The starting design was a nanobody modelled against the largely helical surface of a bacterial DUF4298 domain-containing protein, which it held mainly through CDR1 and CDR3.

Target sequence: MKATLTIEEFPIIRDALKREMALLEAKLQLIKEEVNGFEKRFNMSSSKFIQDFEQGILGDDQAFFEWWGLVRGAIKLEEKMSKIKAVLSS

Starting nanobody: EVQLVESGGGLVRAGGSLRLSCAASLRVFSFLIKYLGWFRQDPGKEREFVAAISANDGSTSYPDSVKGRFTISKDNARNAVYLQMNNLKPEDTAVYYCAVNLEYSIAEEDFSYWGQGTQVTVSS

Folding the sequences together gives this model.
């Protein structure tokens, strides 16, 4: 019989991952607030912004690099959160 | 990257209830979503807006035809959106579609991703 390690058998690890998830959710919310500020300032969704900025059809405003970094950072954060969520659900 | 799968449809008698679920695989675009919504369509007719929920503040929108009977909700932990349908009527019979919108409008043309639909049939 092959023993399978599950997160449910290690409450200390499970609780640490839940705490980490809560911290990441809080960070994502702060990034969303900053991104919403850019969307209002430029009257443009971040979906459209990323598409246009990465195609090189927007100008060289320094705010665009900040906005782009926030959006890409949020995507990476969500990828990490997705991995933690998958572990907590197994 | 975005996959939407509806479930919970079926046959129900008038006055009954159903709860539709929409499971979303939204890993790459989840924070960009502005609205999640439900639409429905009878064969040979245009698609009808049923409900929307704002991903940002949770505010909801309904047409008069379902207001007070239907409730949209979301569960961020499960990547799911739900439609609770109460006091169902035969005119609620349709294929129900889950949809996701990355823009600030709830107009149907602004919903970019759609599920395959689930049939709801309300018998008298």
């Amino acid at each position: 019989m092959k023993a399978t390690l599950t997160i449910e058998e290690f409450p200390i690890i499970r609780d640490a991952l839940k705490r980490e998830m809560a911290l990441l959710e809080a960070k994502l919310q702060l990034i969303k607030e900053e991104v919403n500020g850019f969307e209002k300032r430029f009257n443009m969704s971040s979906s459209k912004f990323i598409q246009d900025f990465e195609q090189g059809i927007l100008g060289d405003d320094q705010a665009f690099f900040e906005w782009w970094g926030l959006v890409r950072g949020a995507i990476k954060l969500e990828e990490k959160m997705s991995k933690i969520k998958a572990v907590l659900s197994s | 990257e975005v996959q939407l799968v509806e479930s919970g449809g079926g046959l129900v008698r008038a006055g009954g209830s159903l709860r539709l679920s929409c499971a979303a695989s939204l890993r790459v675009f989840s924070f960009l979503i502005k609205y999640l919504g439900w639409f429905r369509q009878d064969p040979g007719k245009e698609r009808e807006f049923v409900a929307a929920i704002s991903a940002n503040d949770g505010s909801t929108s309904y047409p008069d035809s379902v207001k007070g009977r239907f409730t949209i909700s979301k569960d961020n932990a499960r990547n799911a959106v739900y439609l609770q349908m109460n006091n169902l009527k035969p005119e609620d019979t349709a294929v129900y579609y889950c949809a996701v919108n990355l823009e600030y409008s709830i107009a149907e043309e602004d919903f970019s991703y759609w599920g395959q639909g689930t049939q709801v049939t309300v018998s008298s």

Numbering runs sequentially along each chain, not by an antibody scheme. All structures and effects on binding described here were computed, not measured.

In CDR1, F31 lay against target K32, V71, A74, I75 and E78, and its backbone hydrogen-bonded to E78, as did neighboring S30. Binder L32 rested on target S46, and binder K34 formed a salt bridge with target E39. From CDR3, L102 touched target S47, E103 hydrogen-bonded to S45, and Y104 both leaned on and hydrogen-bonded to E39. Framework A77 added a backbone hydrogen bond to target K85. Each mutant was built on the best design so far, the template, and compared with it.

The first mutant combined R to I at position 27, S to W at 30, F to H at 31 and L to I at 102, and was predicted to weaken binding. It had no reliable placement on the target. Added bulk at 30 or a more polar ring at 31 may have disturbed the fit, but their effects could not be separated.

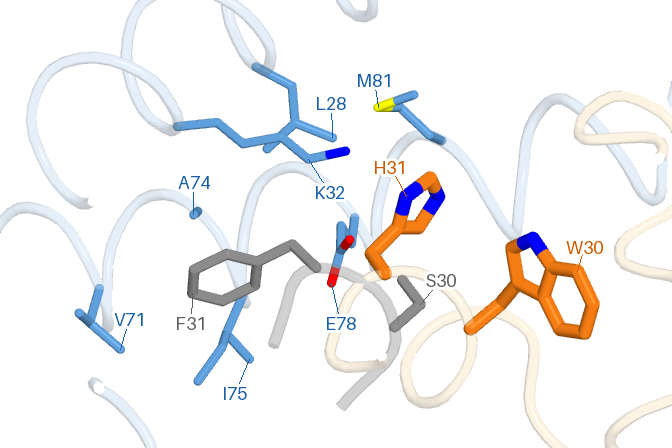
F to H at 31 and S to W at 30, overlaid on the template's pose near target K32, V71 and E78, with old side chains gray, new ones orange and target residues blue. Only one of the repeated predictions is pictured each time, with dashes for its possible hydrogen bonds; the text counts only contacts that most of the models share.

Swapping R to H at position 27, S to F at 30, L to N at 32 and E to D at 103 was computed to be unfavorable. The pose again became uncertain. The set altered the residues touching target E78, S46 and S45 all at once, leaving the cause unclear.

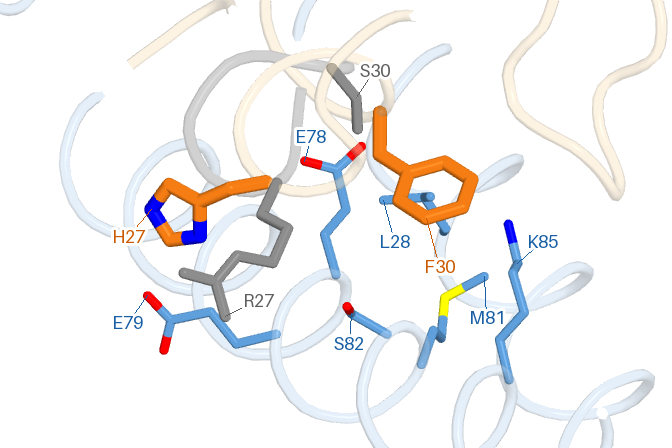
S to F at 30 and R to H at 27, overlaid on the template's pose near target L28, E78 and M81.

With L to K at position 32 alone, predicted affinity decreased. The leucine had rested on target S46, whereas the lysine mutant found no dependable pose. A charge is probably hard to accommodate so close to the target's nonpolar V35 and V71.

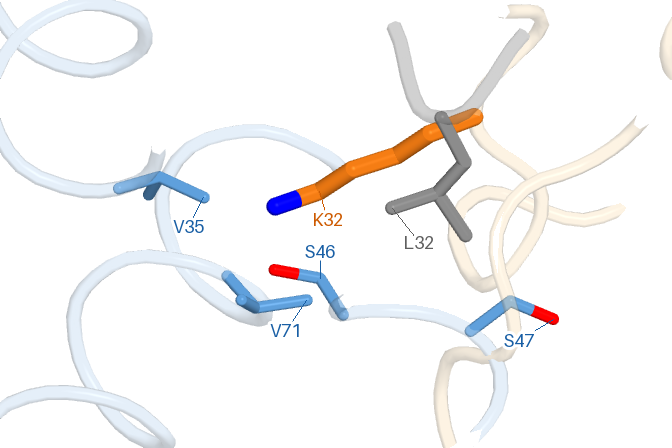
L to K at 32, overlaid on the template's pose beside target V35, S46, S47 and V71.

S to P at position 30 was predicted to be tolerated. Proline lacks serine's hydroxyl, and it traded the hydrogen bond to target E78 for simple contact. Binder F31 gained target L28 and V35 but lost I75, and the bond from binder A77 to K85 disappeared. These changes apparently balanced, and the template stayed.

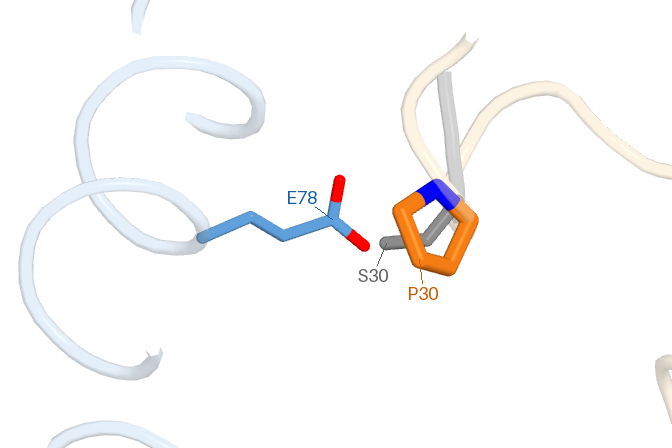
S to P at 30 beside target E78.

F to I at position 31 was predicted to be advantageous. Isoleucine kept target K32, A74 and the backbone bond to E78, gave up V71 and I75, and reached V35. Binder F29 also settled against target E78 and E79, while S30 gained a hydrogen bond to target K32. The compact, branched side chain may have let the whole loop sit better. This mutant became the template.

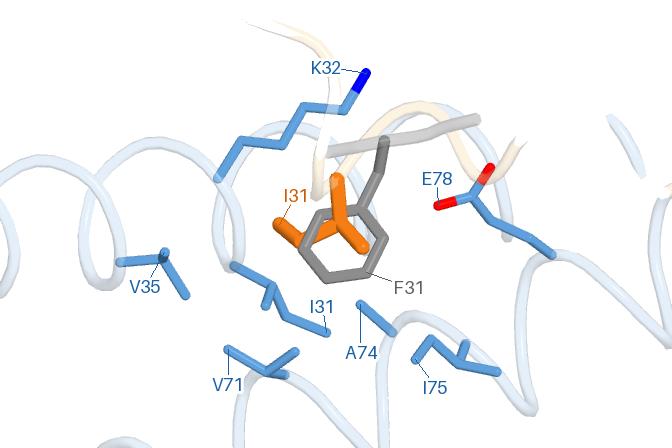
F to I at 31 among target I31, K32, V35, V71, A74, I75 and E78.

The modelled interaction got much weaker with K to Y at position 34. Tyrosine cannot replace lysine's salt bridge to target E39, and no convincing pose remained, suggesting that the charge pair helped anchor the nanobody.

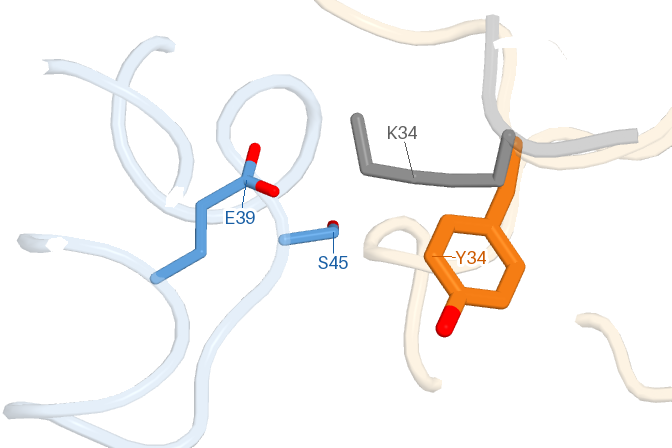
K to Y at 34, overlaid on the template's pose near target E39 and S45.

L to H at position 102 left predicted affinity essentially unchanged. Histidine preserved leucine's contact with target S47 and added a hydrogen bond to it, but this brought no clear benefit and the swap was not kept.

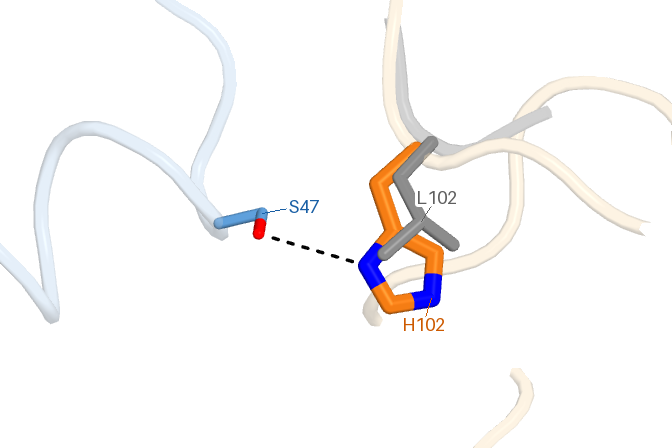
L to H at 102 beside target S47.

L to E at the same position was predicted to strengthen binding, and joined I31 in the template. Glutamate also lay against target S47 and hydrogen-bonded to it. A carboxylate is a good partner for a serine hydroxyl, but histidine had made the same kinds of contact, so the contacts alone did not explain the gain.

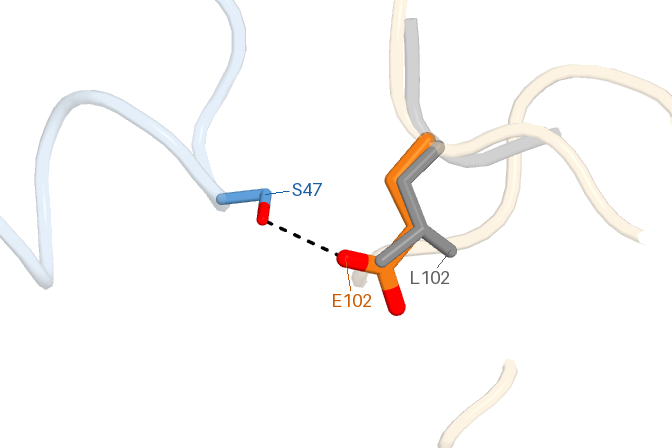
L to E at 102 beside target S47.

F to N at position 29 was computed to be neutral. The ring's contacts with target I75, E78 and E79 gave way to a backbone hydrogen bond to target K32. Binder S30 lost its bond to K32 and its backbone bond to E78, while binder R27 gained a salt bridge to target E25 and contact with E78. The loop seemed to have found an equally good arrangement, and the template was unchanged.

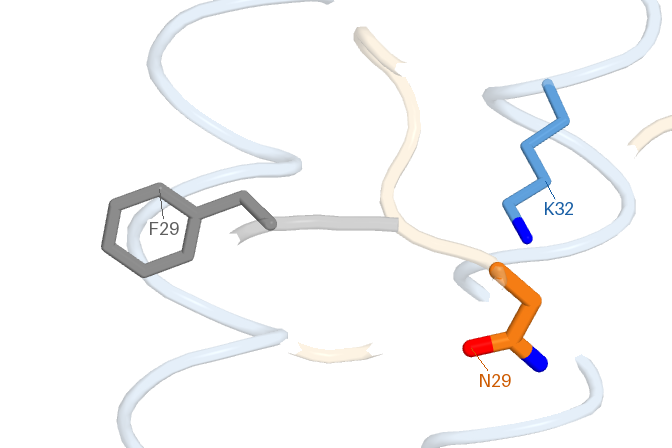
F to N at 29 near target K32, with the old binder overlaid on the new pose.

Together, L to D at position 26, F to L at 29, L to G at 32 and K to I at 34 were predicted to be severely damaging. The mutant could not be placed with confidence. Losing the side chain against target S46 and the charge facing E39 were both plausible causes, though neither was isolated here.

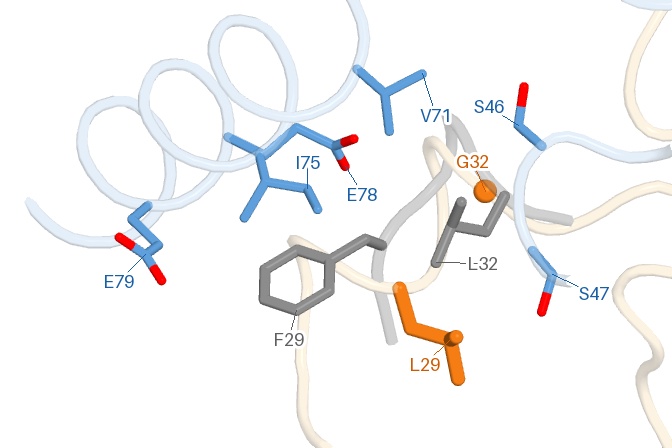
F to L at 29 and L to G at 32, overlaid on the template's pose near target S46, S47, I75 and E78.

Predicted affinity fell sharply with E to R at position 103. Glutamate had hydrogen-bonded to target S45, but arginine made no lasting contact, and the bond between binder A77 and target K85 was lost too. With target K48 nearby, this site probably suits a negative charge much better than a long, positive side chain.

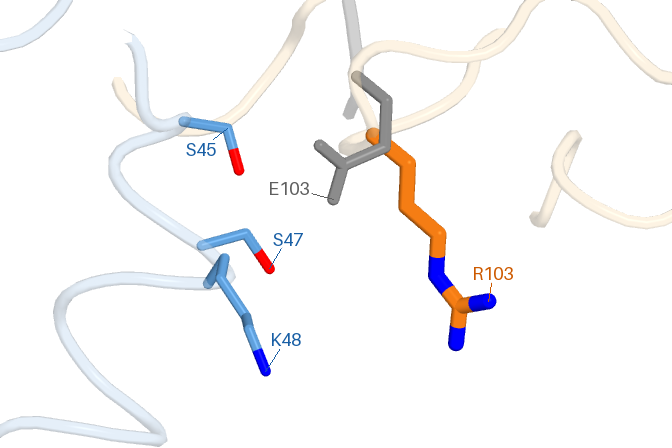
E to R at 103 near target S45, S47 and K48.

V to T at position 28 made no real difference to the modelled interaction and was not retained. Valine had no consistent partner, and the similarly shaped threonine only grazed target E78.

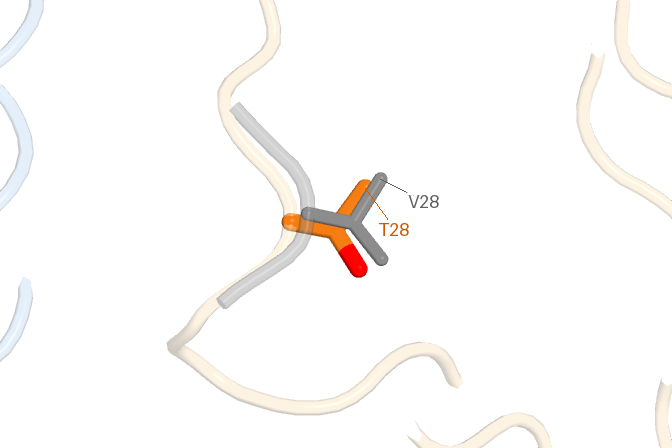
V to T at 28, with no target residue close enough to be drawn.

L to G at position 26 was predicted to be tolerated, leaving the template as it was. Removing the side chain erased a contact with target S82, which presumably had contributed little.

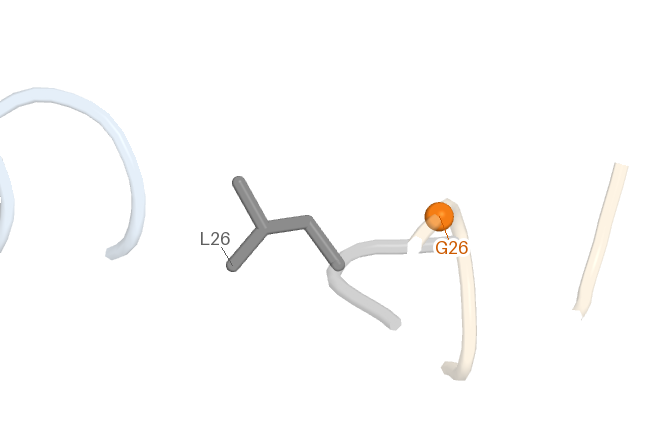
L to G at 26, with the old binder overlaid on the new pose and no target residue close enough to be drawn.

A mutant carrying L to I at position 26, F to L at 29, S to F at 30 and E to L at 102 was computed to be highly unfavorable. The new residues at 26 and 29 only brushed the target. F30 kept the backbone bond to target E78 but lost serine's other bonds to K32 and E78, and L102 could not hydrogen-bond to S47. Binder I31 also exchanged target V35 for E78. Undoing the helpful glutamate likely accounted for part of the decline.

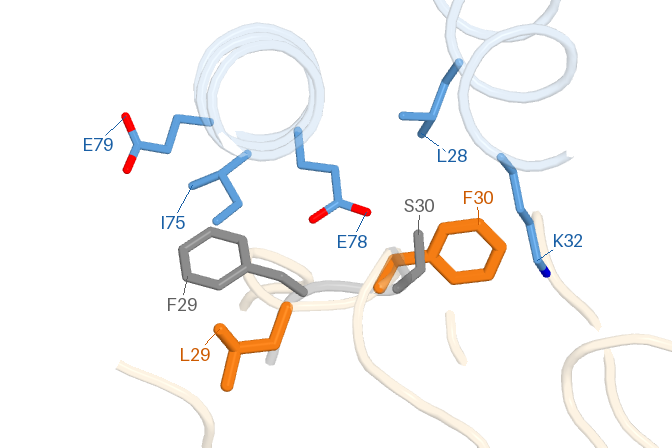
S to F at 30 and F to L at 29 near target K32, I75, E78 and E79.

K to V at position 34 was predicted to weaken binding greatly. The salt bridge to target E39 was no longer possible, and the pose became unreliable. Since a small aliphatic residue fared as poorly as a large aromatic one, the missing charge was the likeliest explanation.

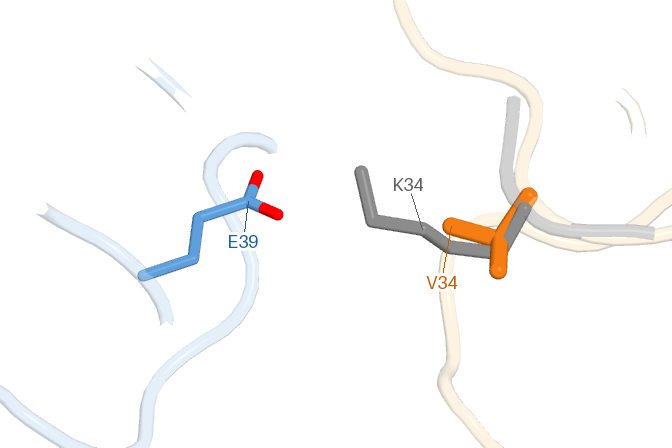
K to V at 34, overlaid on the template's pose beside target E39.

The modelled interaction got weaker with I to F at position 31, a return to the starting residue. The ring kept target K32, V35 and A74 and added V71, yet binder F29 lost E78 and E79, and S30 lost its bond to target K32. This supported the idea that isoleucine helped through the seating of its neighbors.

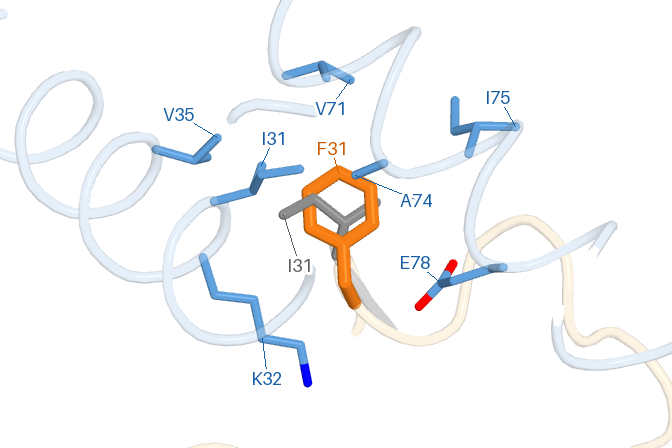
I to F at 31 among target I31, K32, V35, V71, A74, I75 and E78.

Combining F to N at position 29, S to A at 30, A to T at 55 and N to S at 101 increased predicted affinity, and all were carried into the template. N29 and A30 only skimmed the target, and position 101 still had no regular partner. In CDR2, however, T55 made a new backbone hydrogen bond to target K32. Binder R27 paired with target E25 and lay against M81, and binder I31 gained contact with E78. Asparagine alone had produced the E25 salt bridge without a net gain, so the other swaps probably contributed, though none could be singled out.

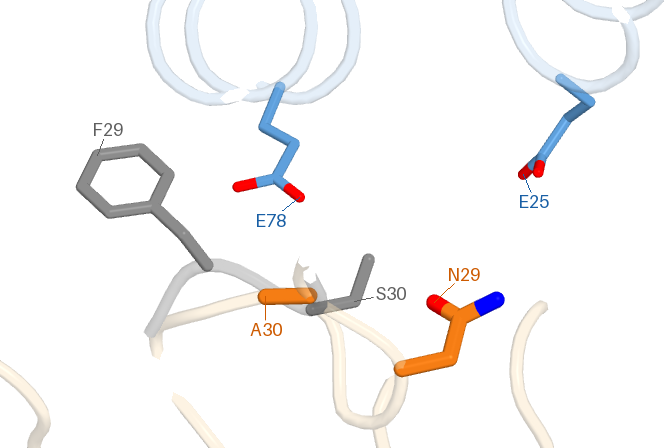
F to N at 29 and S to A at 30 near target E25 and E78, with the old binder overlaid on the new pose.

A to K at position 30, L to M at 32, E to Y at 102 and Y to R at 104 were together predicted to be very damaging. No trustworthy pose emerged. The residues meeting target S46, S47 and E39 had changed simultaneously, so the loss could not be traced to any one.

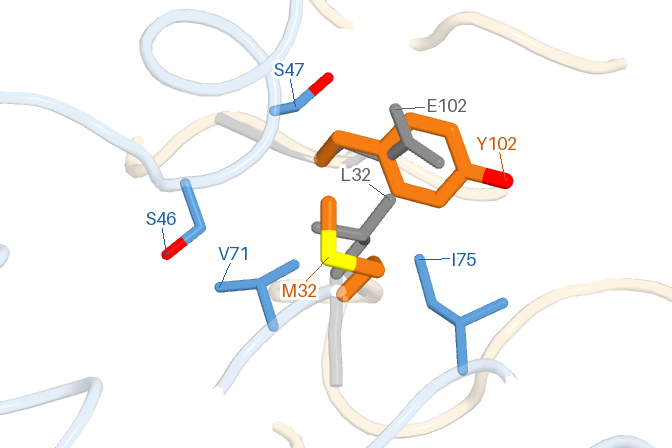
L to M at 32 and E to Y at 102, overlaid on the template's pose near target S46, S47, V71 and I75.

A to Q at position 30, I to L at 31, T to Y at 55 and Y to H at 104 were computed to be unfavorable as a set. The nanobody shifted on the target. Q30 hydrogen-bonded to target K32 and, through its backbone, E78, while L31 reached V71. H104 kept the bond to E39 but leaned on S45. Meanwhile Y55 lost the link to target K32, and binder R27 left E25 and M81, losses that may have outweighed the new contacts.

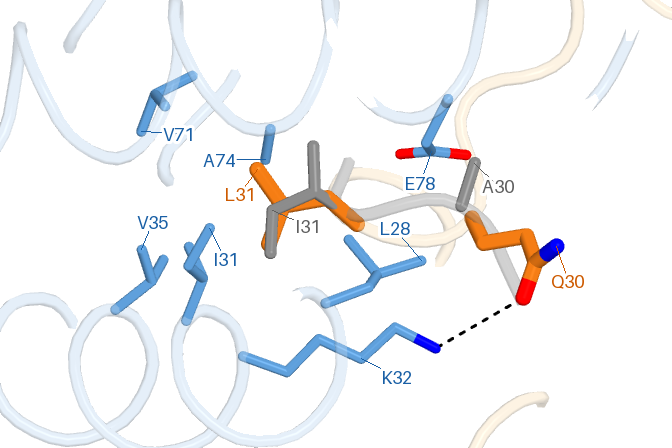
I to L at 31 and A to Q at 30 near target K32, V35, V71, A74 and E78.

The best design overall therefore carried N29, A30, I31, T55, S101 and E102. It was predicted to bind far better than the start, although its modelled interface was only moderately confident.

Final nanobody: EVQLVESGGGLVRAGGSLRLSCAASLRVNAILIKYLGWFRQDPGKEREFVAAISTNDGSTSYPDSVKGRFTISKDNARNAVYLQMNNLKPEDTAVYYCAVSEEYSIAEEDFSYWGQGTQVTVSS

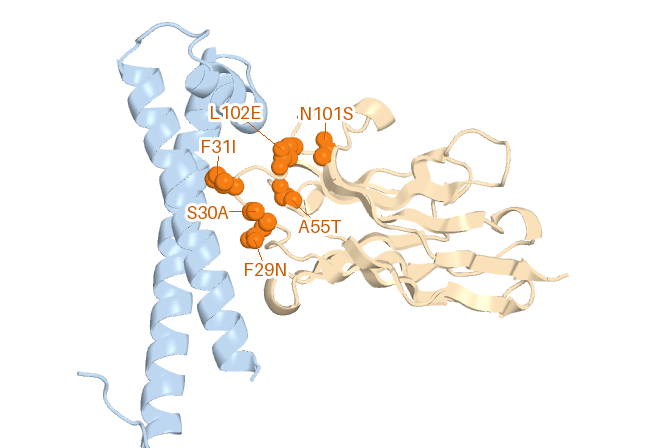
The whole final complex, with the target pale blue, the binder pale orange and side chains that differ from the start as orange spheres.

Against this target, the predictions favor a compact, branched hydrophobic residue at binder position 31, nestled against target K32, V35 and A74 with its backbone bonded to E78. They favor lysine at 34 opposite target E39, and glutamates at 102 and 103 to hydrogen-bond with target S47 and S45. Leucine at binder position 32 is worth keeping against target S46 and S47. Binder Y104 on E39, R27 on E25 and M81, and T55 on target K32 complete the interface, though they were never varied alone. Positions 26, 28, 29 and 30 each tolerated a swap to a small or modestly sized residue. The predictions argue against an uncharged residue at 34, a positive charge at 32 or 103, and phenylalanine in place of isoleucine at 31.